Target, acyl-coenzyme A thioesterase THEM4 from Paenibacillaceae (possibly a single domain): MDGLESMLAKGKDTFWGFLGCEFISGDGTEVKIALDAKEHHLNSMGIVHGGVLTSLMDQTMGMVATAAKNIDNVVTTNLNVHFLAPMKEGRLIVTAIVLHEAGRSLTLEARIHDSEGILGCISTGTFRVVSR

Starting antibody Fv: VH: DVQLQESGPSLVKPSQTLSLTCSVTGDSNPNSIYSWIRKFPGNRLEYMGYVLEEGINNYNPSLKSRISITRDTSKNQYYLDLNSVTTEDTATYYCANLELTYWGQGTLVTVSA VL: DIVLTQSPATLSVTPGNSVSLSCRASQSVENYLHWYQQKSHESPRLLIKFATTLESGIPSRFSGSGSGTDFTLSINSVETEDFGMYFCQQSYRSLYTFGGGTKLEIK

Modelled complex:
């Protein structure tokens, strides 16, 4: 938890703050965040940009990886994103979980639902502890 | 219309592998995720897990040493293998989507000598 | 694991009367609590999602309430087709768990 608390304390001046993310809950197995998606998060079709959805899942995976290793030197090594349904302006709930942890590596999943419970996307990712 | 159908043997002997297939029709998204659930005699439901991608899965920890869930996206089929079964694995087995809004009809598997 | 405890185990009711079924979680699941109906030899059917949201196609006599650890499914004016098993399920954690069920039967 110290790693996650440290990350959150720094977060408003980083990409976290730029996106407008909100922390809901978390520990070393699961993290949940939210974003109130606004007009500037949308693509030209008026749905939430896939890059925004990808960024939210990467961010949340990084947070649970940080909590699981209790260290803030984790980096993304791979993401695979599946877009299941268009997601609209409004509140998005992002959940990331640790699927497997071995040594310096983690395998993670993340999901995004809207406030109606529609699953908009799911992803897998690998993260690795790196030397400072 | 998403439709799911479980298939496989209805009788399996102890120590063998229970193998079931879930066939999915009416879902045009090849990235949809499907899971396995079982209901024991006495109405206890247990979530078993799912596969995300080849080699990437999320299993109920109580089953982790015995369970394998795989998929064939070209056939839109999902496979459950449960190894080293005992009579305690007698249950009705269901497949369902990740949100548990679409369920198959279920298939009863009896584990008996 | 998040344990869901349903009560009562069996509820006998005369059609036309109203009933409430309880589900209690061992820790907060916020609103990630869902209700299913299962009739004999059928698969589970989603009734209520996210504690209070009625699933499309489900009669309005069903309603859900609660948050956190204490949840209620209410059936106003029970009809004969409503008899069967009712389960709660949480999706707050990735390991979904189910309650032990409540059997709704004719009095």
């Amino acid at each position: 938890m110290d790693g996650l608390e440290s990350m959150l304390a720094k977060g408003k001046d980083t990409f976290w703050g730029f996106l407008g993310c909100e922390f809901i809950s978390g520990d070393g197995t699961e993290v949940k965040i939210a974003l109130d998606a606004k007009e500037h998060h949308l693509n030209s079709m008026g749905i939430v940009h896939g890059g925004v959805l990808t960024s939210l899942m990467d961010q949340t995976m990084g947070m649970v990886a940080t909590a699981a290793k209790n260290i803030d030197n984790v980096v993304t090594t791979n993401l695979n994103v599946h877009f299941l349904a268009p997601m609209k302006e409004g509140r998005l709930i992002v959940t990331a979980i640790v699927l497997h942890e071995a040594g310096r590596s983690l395998t993670l999943e993340a999901r995004i639902h809207d406030s109606e419970g529609i699953l908009g996307c799911i992803s897998t990712g690998t993260f690795r502890v790196v030397s400072r | 219309d998403v439709q799911l159908q479980e298939s496989g043997p209805s009788l399996v002997k102890p120590s063998q592998t229970l193998s079931l297939t879930c066939s999915v029709t009416g879902d045009s998204n090849p990235n949809s995720i499907y899971s396995w659930i079982r209901k024991f005699p006495g109405n206890r439901l247990e979530y078993m897990g799912y596969v995300l991608e080849e080699g990437i899965n999320n299993y109920n920890p109580s089953l982790k040493s015995r369970i394998s869930i795989t998929r064939d996206t070209s056939k839109n089929q999902y496979y459950l293998d449960l190894n080293s079964v005992t009579t305690e694995d007698t249950a009705t087995y269901y497949c369902a989507n990740l949100e548990l809004t679409y369920w198959g009809q279920g298939t009863l598997v009896t584990v008996s000598a | 694991d998040i344990v869901l405890t349903q009560s009562p185990a069996t509820l006998s009711v005369t059609p036309g009367n109203s009933v409430s079924l309880s589900c209690r979680a061992s820790q907060s699941v916020e609103n990630y609590l869902h209700w299913y109906q299962q009739k004999s030899h059928e698969s589970p059917r989603l009734l209520i999602k996210f504690a209070t949201t009625l699933e499309s196609g489900i009669p309005s006599r069903f309603s859900g309430s609660g948050s956190g650890t204490d949840f209620t499914l209410s059936i106003n004016s029970v009809e004969t087709e409503d008899f069967g098993m009712y389960f709660c399920q949480q999706s707050y954690r990735s390991l979904y768990t189910f309650g032990g069920g409540t059997k709704l039967e004719i009095k």

The site consists mainly of strands and adjoining loops. On the target, acidic Asp27 and Glu30 face CDR-L3, while Asn80, His82 and Leu84 face CDR-H1 and CDR-H2. The charged pair Glu109 and Arg111 lies among hydrophobic Ile97, Leu99 and Ile122.

Binder residues carry the prefix VH or VL, and unprefixed residues belong to the target. Numbering is sequential along each chain. All structures are computer models, and effects on binding are predicted from them rather than measured. Each design is made from the working design, the best so far, and compared with it.

## Design 1: VL Arg93→Asn

In the starting Fv, VL Arg93 of CDR-L3 forms salt bridges with Asp27 and Glu30 and a hydrogen bond with Thr29. Binding with VL Arg93→Asn is predicted to worsen sharply.

The variant cannot be placed reliably on the target. A short, neutral amide probably lacks the reach and charge to engage both carboxylates. The starting Fv remains the working design.

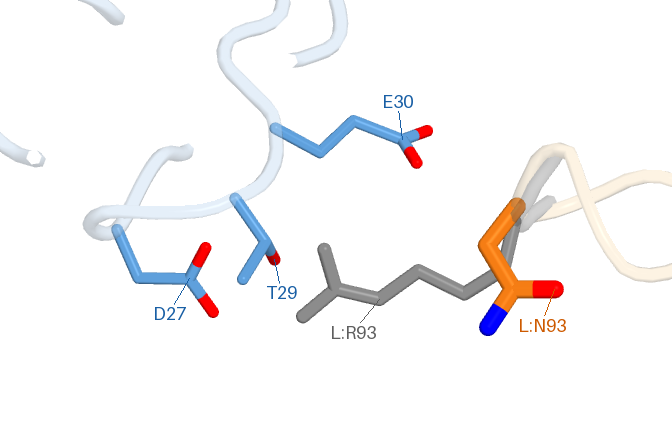
VL Arg93→Asn, overlaid on the earlier pose, with the old side chain in gray, the new one in orange, and target Asp27, Thr29 and Glu30 in blue. Only one of the repeated predictions is pictured each time, with dashes for its possible hydrogen bonds; a bond that most other predictions lack is treated as absent in the text.

## Design 2: VH Leu98→Glu, VL Tyr92→Asn, VL Ser94→Thr

VH Leu98 of CDR-H3 rests against Arg111. In CDR-L3, VL Tyr92 grazes Ser25, Glu30 and Lys32, while VL Ser94 contacts Ile97 and makes a backbone hydrogen bond to Glu30. The triple variant is expected to bind the target better and becomes the working design.

VH Glu98 keeps the Arg111 contact and adds a salt bridge to it, a hydrogen bond to His113 and packing against Leu119. VL Asn92 makes a backbone hydrogen bond with Lys32, and VL Thr94 adds a second hydrogen bond to Glu30. Better polar pairing plausibly explains the gain, although no single mutation can be credited.

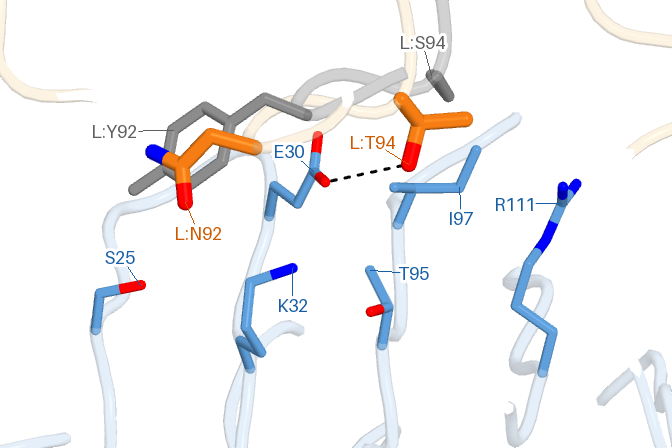
VL Ser94→Thr and VL Tyr92→Asn, with target Ser25, Glu30, Lys32 and Ile97.

## Design 3: VH Asn31→Tyr

VH Asn31 of CDR-H1 lies against His82 and hydrogen-bonds to it. If it is replaced with tyrosine, binding is predicted to improve, so the mutation is carried forward.

VH Tyr31 still contacts His82 but loses the hydrogen bond, and VH Asn29 loses its bond to the Leu84 backbone. These contacts do not explain the gain, though a broad aromatic ring may suit the histidine better than a small amide does.

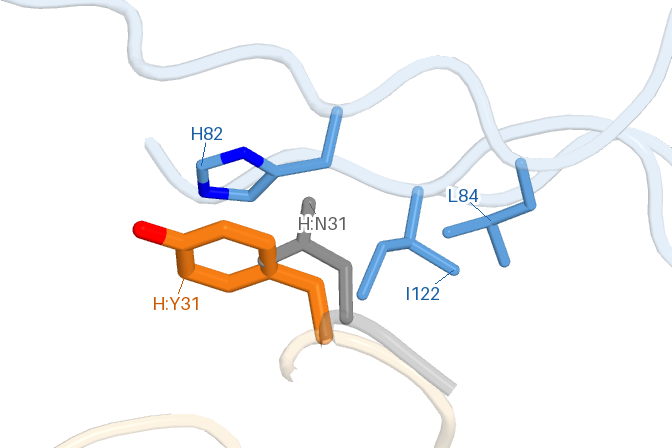
VH Asn31→Tyr, with target His82, Leu84 and Ile122.

## Design 4: VL Asn92→Asp, VL Arg93→Ser, VL Thr94→Val

Along CDR-L3, VL Asn92 bonds with Lys32, VL Arg93 engages Asp27, Thr29 and Glu30, and VL Thr94 meets Glu30 and Ile97. The variant replacing all three is classed by prediction as strongly affinity-lowering and is set aside.

No dependable binding geometry emerges. Removing a positive charge and a hydroxyl while adding a carboxylate probably leaves the loop poorly matched to this acidic patch, consistent with design 1.

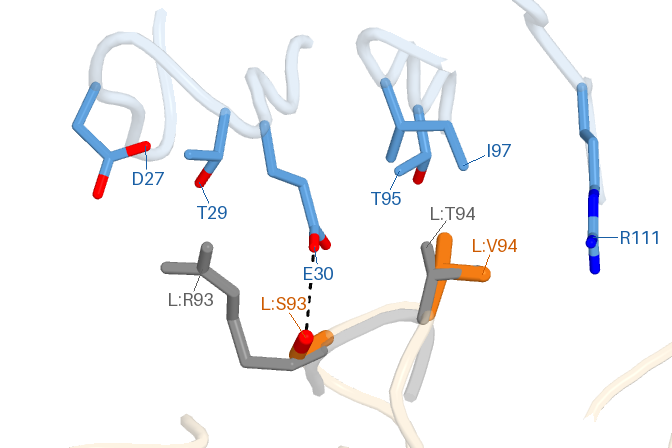
VL Thr94→Val and VL Arg93→Ser, with target Asp27, Thr29, Glu30 and Ile97.

## Design 5: VH Tyr50→Asp

VH Tyr50 of CDR-H2 sits against Glu109 and hydrogen-bonds to both Glu109 and Arg111. Modelled binding with aspartate here worsens greatly, and the tyrosine stays.

The model gives no trustworthy placement. Aspartate is probably too short to bridge the charged pair, and Glu109 may repel it.

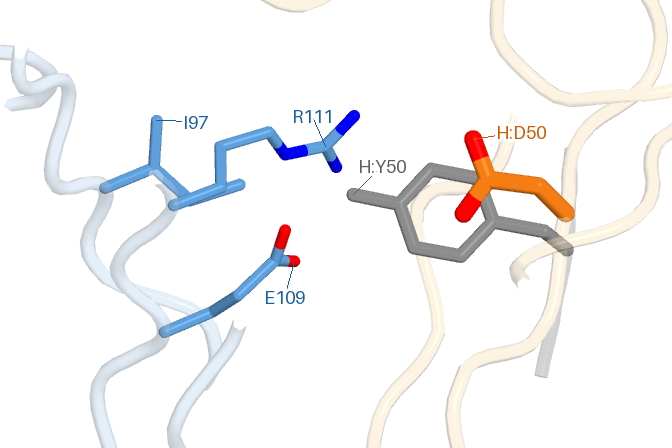
VH Tyr50→Asp, overlaid on the earlier pose, with target Ile97, Glu109 and Arg111.

## Design 6: VH Ser32→Thr, VH Tyr50→Phe, VH Glu99→Ser

VH Ser32 of CDR-H1 only brushes Leu84, VH Tyr50 bridges Glu109 and Arg111, and VH Glu99 of CDR-H3 hydrogen-bonds to the Leu119 backbone. The combined variant is predicted to bind the target far worse and is dropped.

Its position on the target is uncertain. Phenylalanine keeps the ring but lacks the bridging hydroxyl, which is a plausible cause, although the other two mutations may contribute.

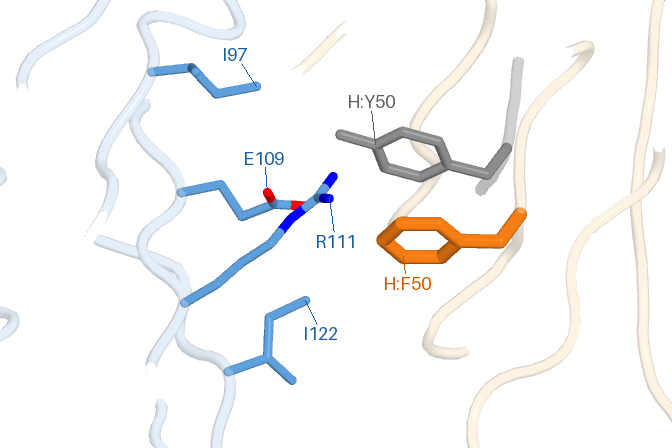
VH Tyr50→Phe, with target Ile97, Glu109, Arg111 and Ile122.

## Design 7: VH Tyr31→Met

VH Tyr31 rests against His82. If methionine takes its place, binding is expected to be compromised, so the working design is unchanged.

VH Met31 contacts both His82 and Leu84. Touching more residues is evidently not enough, and the advantage of tyrosine over both methionine and asparagine suggests that its ring matters.

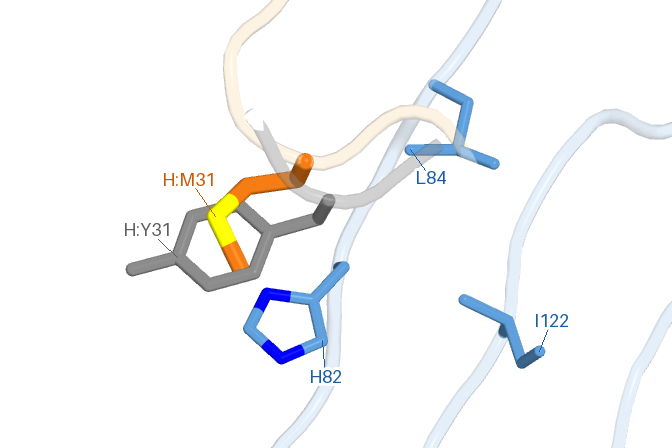
VH Tyr31→Met, with target His82, Leu84 and Ile122.

## Design 8: VH Glu53→Leu

VH Glu53 of CDR-H2 hydrogen-bonds to Asn80 and Thr124. The leucine variant is computed to be affinity-lowering and is not kept.

VH Leu53 merely grazes His82, and both VH Leu52 and VH Ile56 lose contact with Thr124. Leucine cannot accept hydrogen bonds, and the substitution may loosen the surrounding loop.

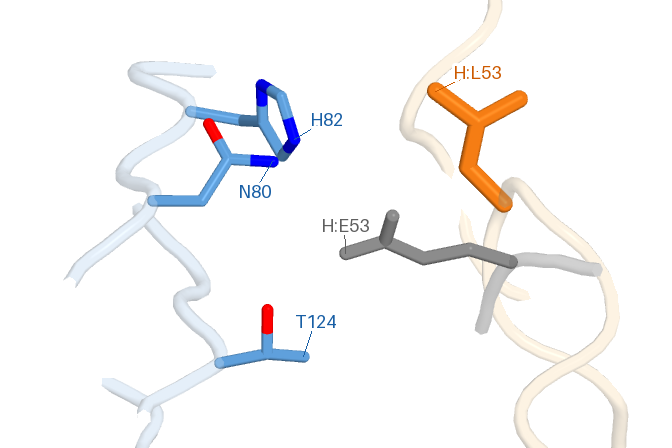
VH Glu53→Leu, with target Asn80, His82 and Thr124.

## Design 9: VH Tyr31→His, VH Tyr50→Arg

VH Tyr31 contacts His82, while VH Tyr50 bonds to Glu109 and Arg111. Predicted binding with both replaced worsens markedly, and both tyrosines are retained.

No reliable complex is obtained. Arginine could in principle pair with Glu109, but it also brings a like charge toward Arg111 and removes the phenol. The effect of VH His31 cannot be separated from this.

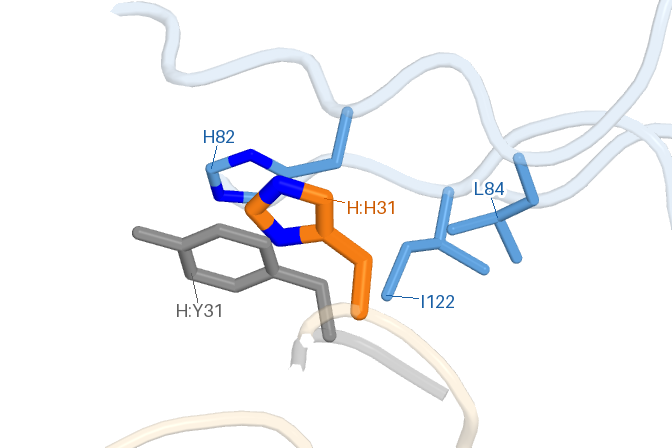
VH Tyr31→His, overlaid on the earlier pose, with target His82, Leu84 and Ile122.

## Design 10: VH Tyr31→Asn, VH Glu98→Leu

These mutations restore two starting residues, replacing VH Tyr31 beside His82 and VH Glu98 beside Arg111, His113 and Leu119. The double variant is expected to bind the target much worse and is discarded.

VH Asn31 hydrogen-bonds to His82 again and touches Leu84, while VH Leu98 keeps only the packing against Arg111. VH Glu99 loses its bond to Leu119, and Glu116 loses a salt bridge with VL Lys49 and contact with VL Phe50. New hydrogen bonds from VH Glu53 to His82 and VL Tyr96 to Arg111 do not compensate. The loss exceeds the gain in design 3, which suggests that VH Glu98 also contributes.

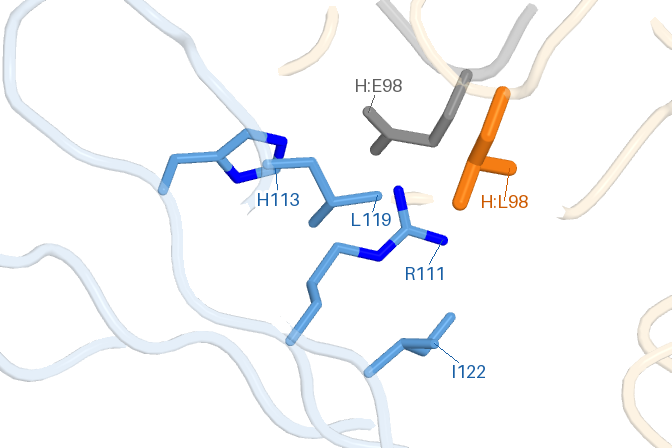
VH Glu98→Leu, with target Arg111, His113, Leu119 and Ile122.

## Design 11: VH Leu52→Tyr

VH Leu52 of CDR-H2 lies against Glu109 and Thr124. If it becomes tyrosine, binding is predicted to suffer, so the leucine stays.

VH Tyr52 hydrogen-bonds to Asn80 and His82 and contacts Ile122, Ser123 and Thr124. VH Asn29 and VL Tyr96 also gain hydrogen bonds, but VH Glu53 loses those to Asn80 and Thr124. The larger ring may displace its neighbor at a cost that the added contacts do not repay.

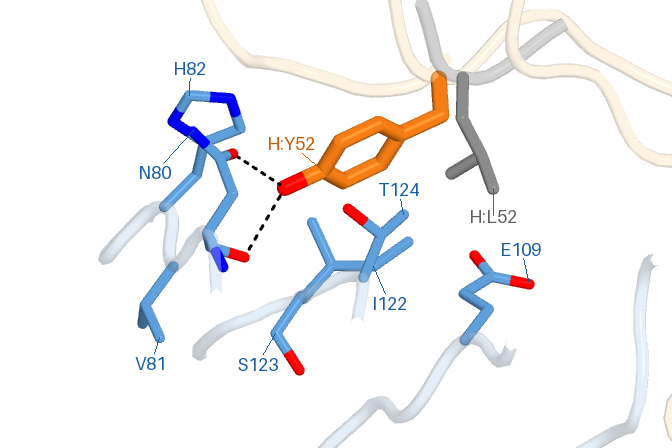
VH Leu52→Tyr, with target Asn80, His82, Glu109, Ile122, Ser123 and Thr124.

## Design 12: VH Tyr31→Asn, VH Tyr50→Arg, VH Leu52→Phe

VH Tyr31 meets His82, VH Tyr50 bridges Glu109 and Arg111, and VH Leu52 touches Glu109 and Thr124. This variant is predicted to be strongly affinity-lowering and is not pursued.

Its binding mode is unresolved. Every design that replaces VH Tyr50 behaves this way, making that mutation the likeliest cause, although only design 5 isolates the position.

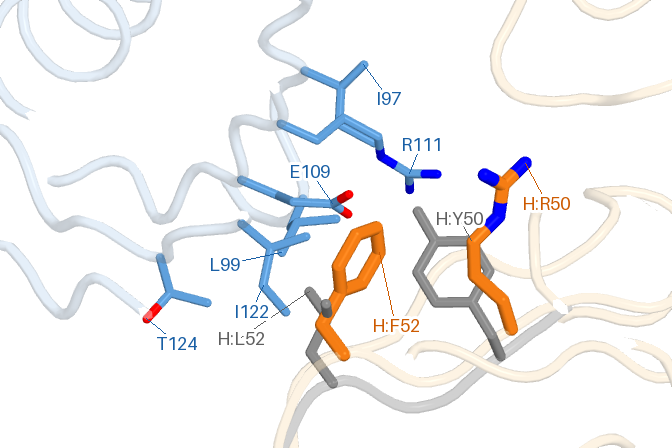
VH Leu52→Phe and VH Tyr50→Arg, overlaid on the earlier pose, with target Leu99, Glu109, Arg111 and Thr124.

## Design 13: VH Asn57→Ser, VL Tyr32→Phe

VH Asn57 of CDR-H2 makes marginal contact with Leu99, and VL Tyr32 of CDR-L1 rests against Lys32. Computed binding with the two mutations improves, and both enter the working design.

VH Ser57 remains peripheral, whereas VL Phe32 contacts Ile93 as well as Lys32. VH Glu99 gains packing against Ile118 and Leu119, while VH Leu52 and VH Glu53 lose their Thr124 interactions. Added nonpolar contact may account for the gain, but neither mutation is tested alone.

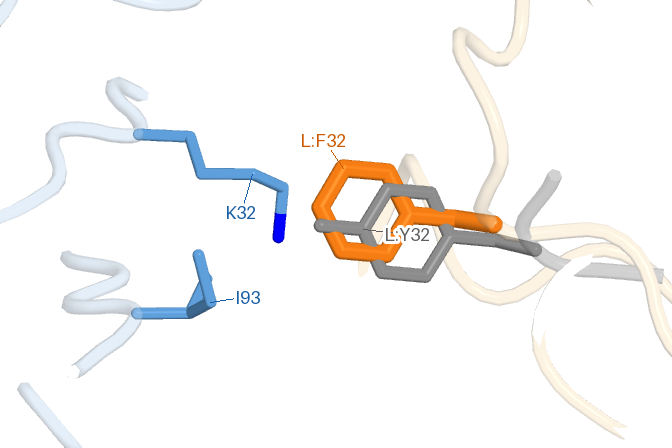
VL Tyr32→Phe, with target Lys32 and Ile93.

## Design 14: VL Thr94→Arg

VL Thr94 contacts Ile97 and makes backbone and side-chain hydrogen bonds to Glu30. The arginine variant is expected to bind the target worse and is not adopted.

VL Arg94 gains a salt bridge with Glu109 and a hydrogen bond to Thr95, but gives up the side-chain bond to Glu30 and comes close to Arg111. VH Glu99 also loses its packing against Ile118 and Leu119. These losses and repulsion between the arginines probably outweigh the new bonds.

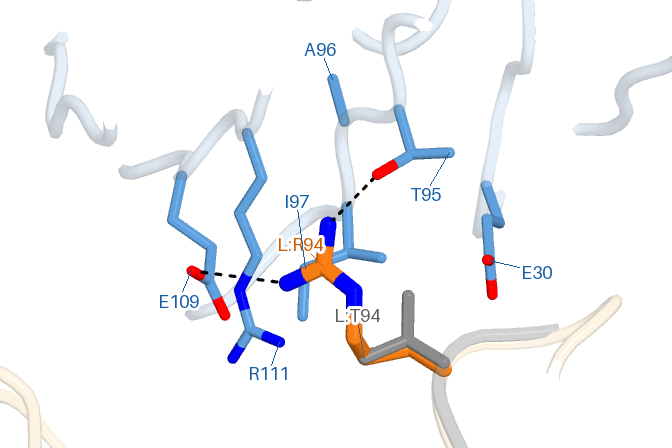
VL Thr94→Arg, with target Glu30, Thr95, Ile97, Glu109 and Arg111.

## The final design and the target's preferences

Design 13 is the best overall, with a confidently modelled interface and far better predicted binding than the starting Fv. It carries VH Asn31→Tyr, VH Asn57→Ser, VH Leu98→Glu, VL Tyr32→Phe, VL Tyr92→Asn and VL Ser94→Thr.

Final sequence: VH: DVQLQESGPSLVKPSQTLSLTCSVTGDSNPYSIYSWIRKFPGNRLEYMGYVLEEGISNYNPSLKSRISITRDTSKNQYYLDLNSVTTEDTATYYCANEELTYWGQGTLVTVSA VL: DIVLTQSPATLSVTPGNSVSLSCRASQSVENFLHWYQQKSHESPRLLIKFATTLESGIPSRFSGSGSGTDFTLSINSVETEDFGMYFCQQSNRTLYTFGGGTKLEIK

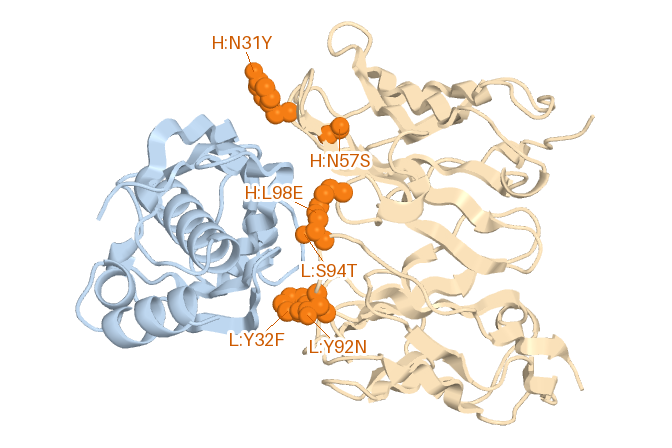
The final complex, with the target in pale blue, the binder in pale orange and side chains that differ from the start as orange spheres.

The predictions favor two anchors above all: a long, positive side chain at VL 93 for Asp27 and Glu30, and tyrosine at VH 50 to bridge Glu109 and Arg111. They also favor tyrosine at VH 31 against His82, leucine over the bulkier tyrosine at VH 52, and glutamate over leucine at VH 53, although that glutamate's hydrogen bonds do not persist in the final model.

Combined mutations give less direct support to an acid at VH 98 facing Arg111 and His113, a nonpolar ring at VL 32 near Ile93, and compact polar residues at VL 92 and VL 94. The predictions disfavor removing either anchor, bringing positive charge close to Arg111, and adding contacts at the expense of those that neighboring residues already make.